Q: The target is a carrier domain-containing protein from Actinomycetes: MTQIETIKQFVLDQFLPDVSASDLADDYDLVDGGVVDSLGLLKLLAWLEDEFGLPVDDIELAPETFRTIEAIDAFVASNVPAKAG

The starting minibinder is: SPEDEEFIPALIRAAAIALGIPDSKYEEFAEKMEKFILSKTPNPLSLFEFEMLELLKESMKKAKEVKKELQ

Folding the sequences together gives this model.
Amino acid sequence: MTQIETIKQFVLDQFLPDVSASDLADDYDLVDGGVVDSLGLLKLLAWLEDEFGLPVDDIELAPETFRTIEAIDAFVASNVPAKAG
Amino acid sequence: SPEDEEFIPALIRAAAIALGIPDSKYEEFAEKMEKFILSKTPNPLSLFEFEMLELLKESMKKAKEVKKELQ
Repeated sequence: MTQIETIKQFVLDQFLPDVSASDLADDYDLVDGGVVDSLGLLKLLAWLEDEFGLPVDDIELAPETFRTIEAIDAFVASNVPAKAG
Repeated sequence: SPEDEEFIPALIRAAAIALGIPDSKYEEFAEKMEKFILSKTPNPLSLFEFEMLELLKESMKKAKEVKKELQ
């Protein structure tokens, strides 16, 4: 699975277990839609650190960072070195 | 308030699950985390969105420190 597909599946499994990946747009507003709250965000950050090595202690967080699947994917890509091919 | 009393335990439990804190160490983990969170704010649900994000980041950092102390 690609990085964005992996992130999307985690969000679905944790917050929208009855929704398939094809039914959630990557630009859907997860915050306004009520999908991710403060506790959900903590779970997401911990998972991103474990799965991708995201350096949570050293990064600046902004509300827009977690608004959509696309934003989360871009954030990880910007803050985690790509694996050597 | 009652909502704050429910939020802080829920946050601590979520952190414990995320970091794999064993049941046998949960009460000590929770006590240390509660003292930390309350030292930042007595009312987390009154925080603005940006302040809540910083609390979550600091709580994660503290939880990792407490986990090391308990090992």

Where do they meet?

A: Binder helix 1 lies against the target's Ser38, Leu39 and Leu42. Helix 3 covers the same target helix through Glu49 and also reaches the stretch from Asp57 to Pro63. Structures and outcomes alike are computed, not measured: each effect comes from comparing how predicted interfaces rate. Every variant is judged against the template, the best design so far.

Q: What does the binder mutation A18N do?

A: Ala18 on helix 1 grazes target Ala46. Predicted binding is essentially unchanged, so the template stays. Asparagine rests against Ala46, apparently adding little.

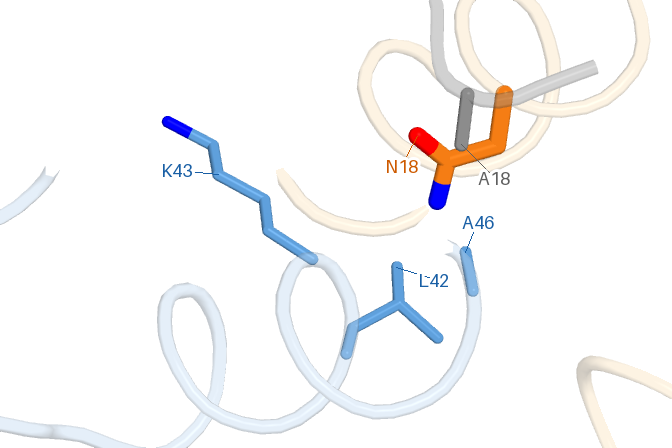
A18N beside target Leu42, Lys43 and Ala46, with the old side chain gray, the new one orange and target residues blue. Throughout, dashed lines are the polar contacts of just the one model drawn; the text goes by what most predictions agree on, which may be fewer bonds.

Q: And A18G, at that same light contact?

A: The calculation disfavors it and finds no reliable binding arrangement. Glycine's flexibility may loosen the helix.

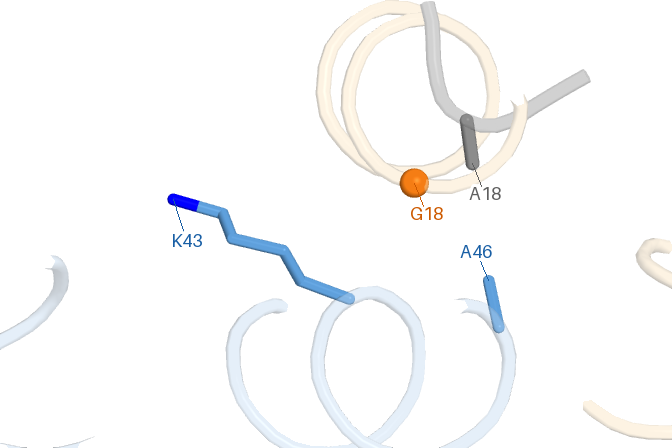
A18G near target Lys43 and Ala46.

Q: What about E49Q?

A: The binder's Glu49, on helix 3, leans on target Pro63. Glutamine is predicted to diminish binding, and the binder's placement becomes uncertain. The side chains are similarly sized, so charge probably matters.

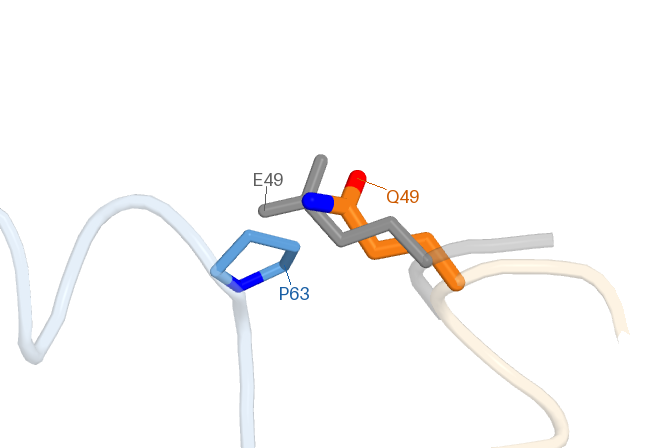
E49Q beside target Pro63.

Q: How does A14E fare?

A: Ala14 on helix 1 only brushes target Leu42 and Lys43. Predicted binding is stronger, and this variant becomes the template. Glutamate lies against Lys43, whose positive charge likely suits it.

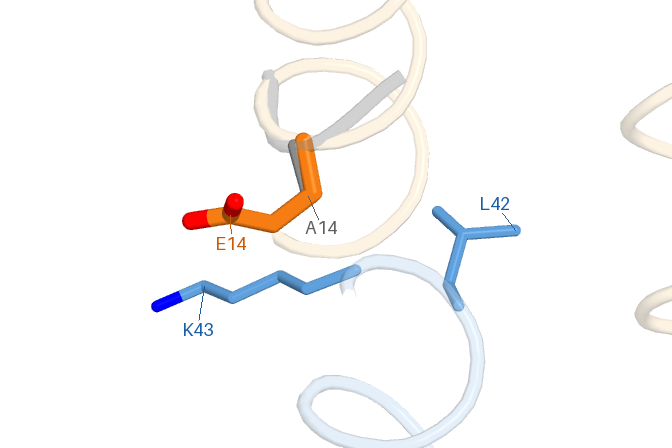
A14E with target Leu42 and Lys43.

Q: What happens with F50A?

A: Binder Phe50 rests on target Pro63. Here alanine is strongly disfavored, with no dependable pose. Removing the ring may cost nonpolar packing that this template relies on.

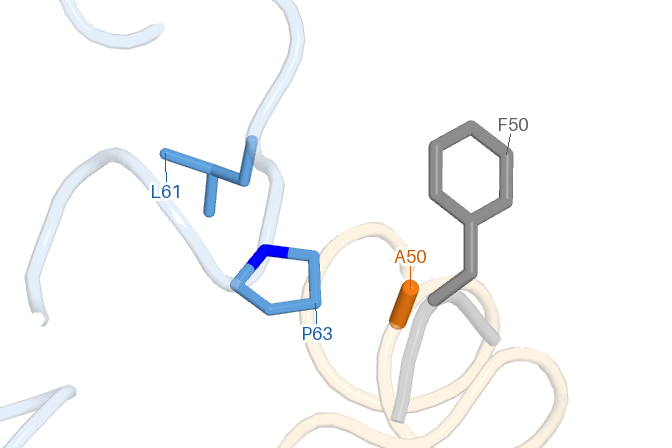
F50A near target Leu61 and Pro63.

Q: And L11S?

A: Leu11 on helix 1 sits against target Leu39 and Leu42. Predicted binding is far weaker, and the complex is uncertain. Small, polar serine presumably cannot cover those leucines.

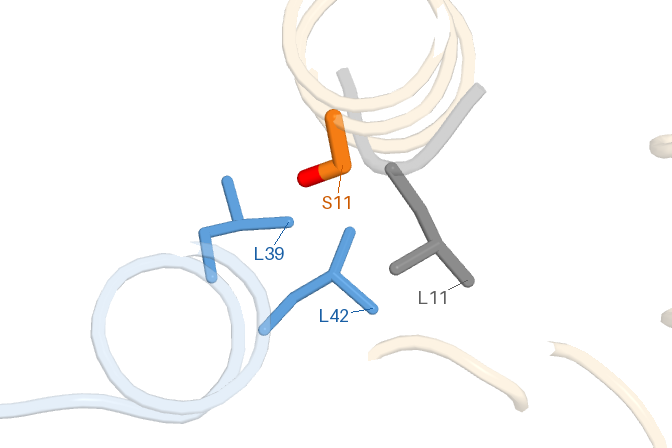
L11S laid onto the earlier design's pose, with target Leu39 and Leu42.

Q: What about E14L together with K61L?

A: Binder Glu14 contacts target Lys43, and binder Lys61 contacts target Asp57. The pair is predicted to diminish binding sharply, leaving no trustworthy pose. Each mutation removes a charge facing an opposite one, so either or both could be responsible.

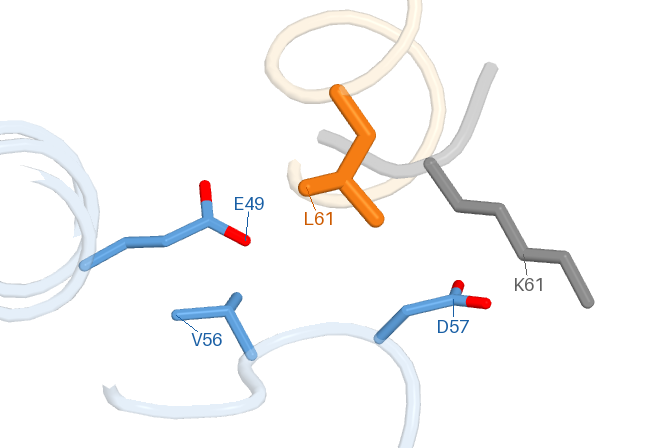
K61L near target Glu49, Val56 and Asp57.

Q: And E14L with A15L?

A: Next to Glu14 and its contact with target Lys43, binder Ala15 skims target Leu42. Predicted binding holds about level, so neither mutation is kept. Leu14 meets target Leu39, Leu42 and Lys43, Leu15 meets Leu42, and binder Met60 gains target Leu45 and Val56. Added packing may offset the lost charge.

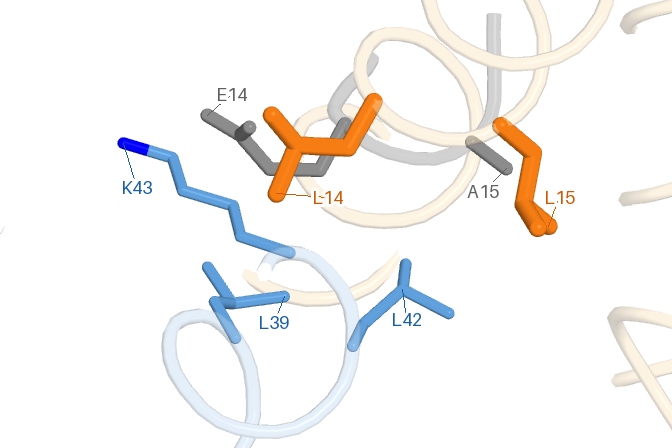
E14L and A15L with target Leu39, Leu42 and Lys43.

Q: What does A15Y make of alanine's slight contact with target Leu42?

A: Predicted binding is weaker. Tyrosine does engage Leu42, as does binder Glu14, and binder Lys64 settles against target Asp57. However, binder Leu56 loses target Ser38, and binder Met60 loses Leu42. The bulky ring may disturb neighboring packing.

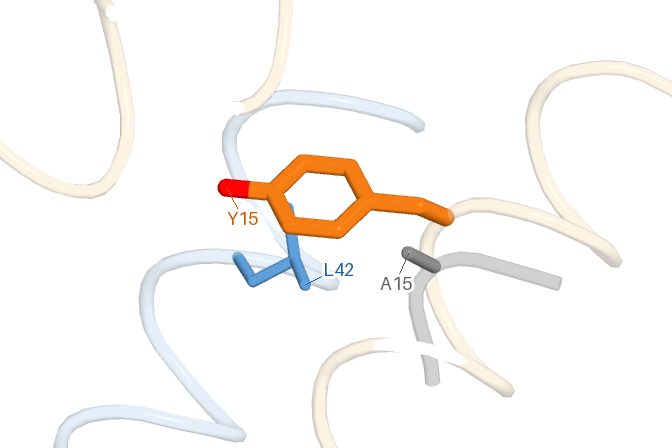
A15Y beside target Leu42.

Q: How about E14W?

A: This replaces the glutamate lying against target Lys43. The calculation strongly disfavors it and cannot place the binder confidently. Tryptophan gives up the complementary charge and may also be too large.

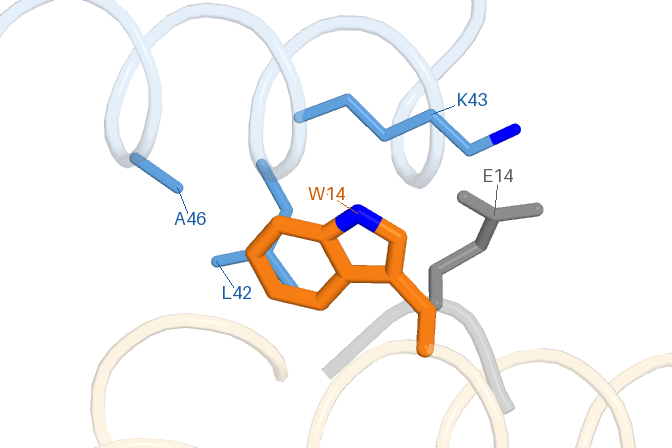
E14W near target Leu42, Lys43 and Ala46.

Q: And L56Y?

A: Leu56 on helix 3 nestles among target Ser38, Leu41 and Leu42. Tyrosine is predicted to diminish binding greatly, and no reliable pose emerges. This space probably cannot accommodate a long, rigid ring with a polar tip.

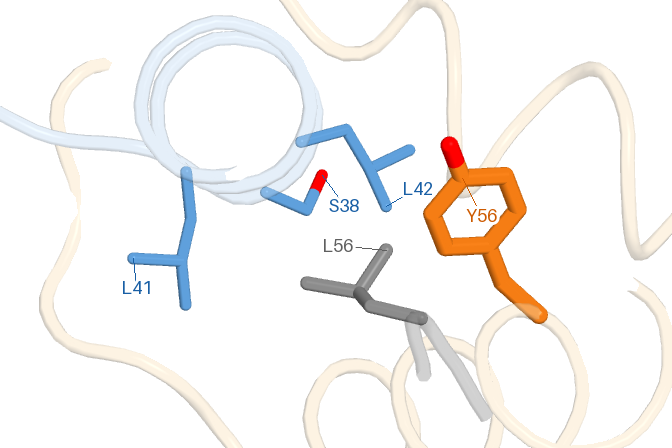
L56Y with target Ser38, Leu41 and Leu42.

Q: What does A15L do alone?

A: Binder Ala15 still scarcely reaches target Leu42. Leucine is predicted to boost binding and joins the template. It contacts Leu42, and binder Met60 gains target Leu45 and Val56, although binder Phe50 and Leu56 ease off target Pro63 and Ser38, respectively. Leucine seems to fill the gap better than tyrosine. Since the same mutation brings no gain alongside E14L, glutamate appears preferable at position 14.

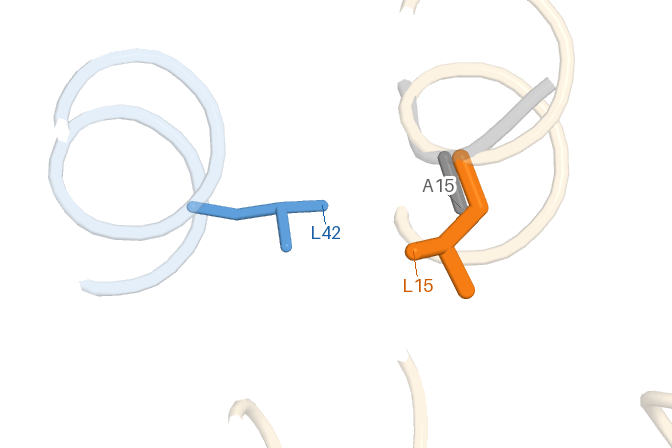
A15L beside target Leu42.

Q: What about K64R?

A: Binder Lys64 forms salt bridges with target Glu49 and Asp57. Arginine is disfavored by the calculation. It keeps both bridges, so the contacts do not explain the result.

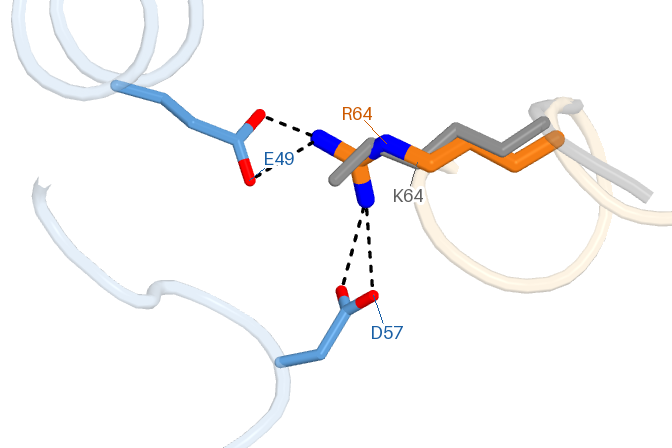
K64R with target Glu49 and Asp57.

Q: And K57Y?

A: Binder Lys57 lies along the target loop, touching Val56, Asp57 and Leu61 and hydrogen bonding to the Ile59 backbone. Predicted binding is much weaker. Yet tyrosine hydrogen bonds to the backbones of Val56, Asp57 and Ile59 and still touches Val56 and Leu61, while binder Leu56 regains target Ser38. Losing the positive charge near an acidic loop may outweigh those gains.

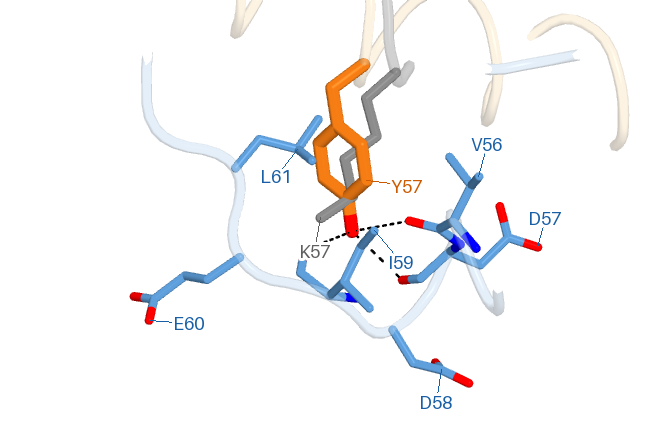
K57Y along target residues Val56 through Leu61.

Q: What happens when L19Y and F50A come together?

A: Binder Leu19 has no consistent target contact, and Phe50 now only grazes target Leu61 and Pro63. The calculation favors the pair, and both enter the template. Tyr19 hydrogen bonds to target Glu49, and Ala50 sits against Pro63. The new bond may compensate for the missing ring, or the ring may matter less with Leu15 present. Neither mutation is isolated on this template.

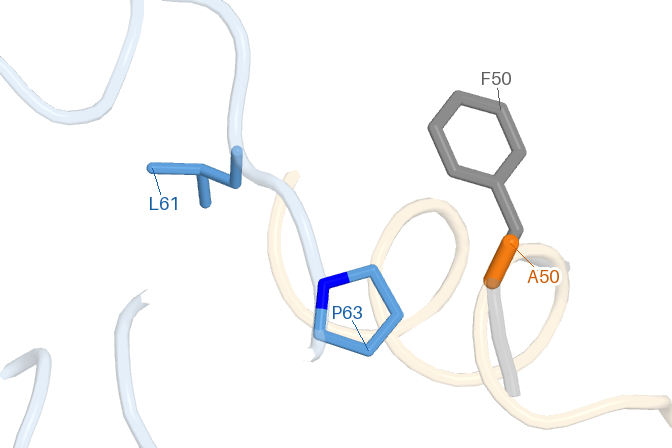
F50A with target Leu61 and Pro63.

Q: How about E14K with L45A?

A: Binder Glu14 now forms a salt bridge with target Lys43, while the binder's Leu45, in a loop, makes no lasting target contact. Together the mutations are predicted to diminish binding severely. Lys14 touches target Leu39 instead, and Ala45 remains unengaged. Repulsion from Lys43 is plausible, though the loop mutation may contribute.

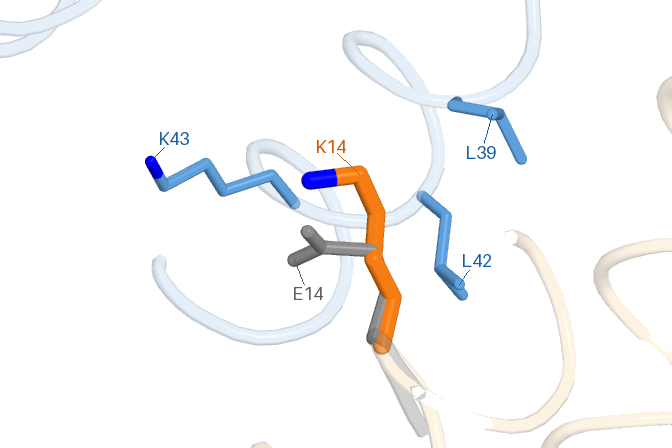
E14K near target Leu39, Leu42 and Lys43.

Q: And F48G?

A: Phe48 sits in a binder loop without stable target contact. Predicted binding is stronger, and the mutation is kept. Glycine makes no stable contact either, but binder Ala10 gains target Leu39, and binder Leu56 gains target Leu42. A more flexible loop might let the helices settle against the target.

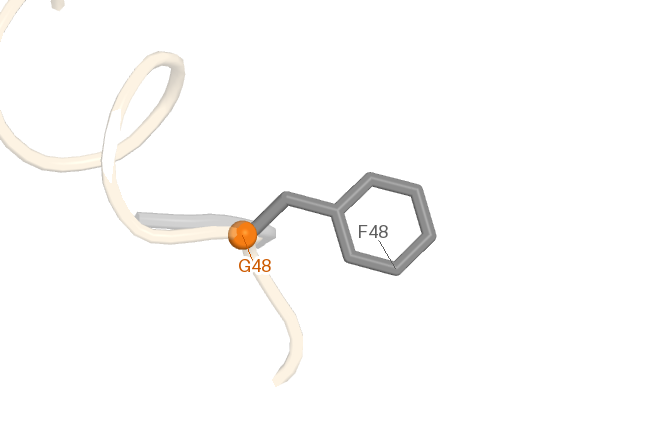
F48G, with no target residue close enough to be drawn.

Q: Which design ranks best overall?

A: The one carrying A14E, A15L, L19Y, F48G and F50A. Its predicted binding is far stronger than the starting design's, and its interface is modelled with confidence. Its sequence is: SPEDEEFIPALIRELAIAYGIPDSKYEEFAEKMEKFILSKTPNPLSLGEAEMLELLKESMKKAKEVKKELQ

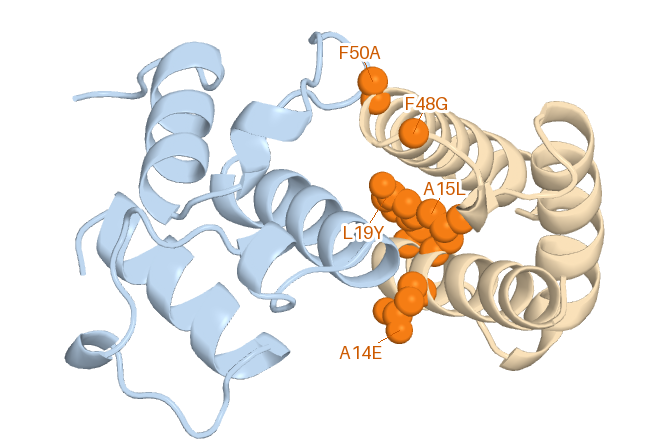
The whole final complex, with the target pale blue, the binder pale orange and side chains that differ from the start as orange spheres.

Q: What does this target want from a binder?

A: The predictions favor a nonpolar core of aliphatic side chains. Binder Leu11, Leu15, Leu56 and Met60 gather around target Leu42. Binder Phe7 covers target Leu39, and binder Leu53 reaches target Leu41, Leu61 and Phe66, although no variant tests positions 7, 53 or 60.

Around that core, they favor complementary polar residues. On the binder these are Glu14 for target Lys43, Glu49 for target Arg67, Lys57 along the target's Asp57 loop, and Lys64 between target Glu49 and Asp57. Binder Tyr19, which hydrogen bonds to target Glu49, is favored together with Ala50, and glycine is favored at loop position 48.

They disfavor aromatic rings at binder positions 14, 15, 56 and 57, serine at 11, glycine at helical position 18, loss of the charge at 49, and arginine at 64. Extra contacts alone do not ensure stronger predicted binding, as size and charge apparently have to fit too.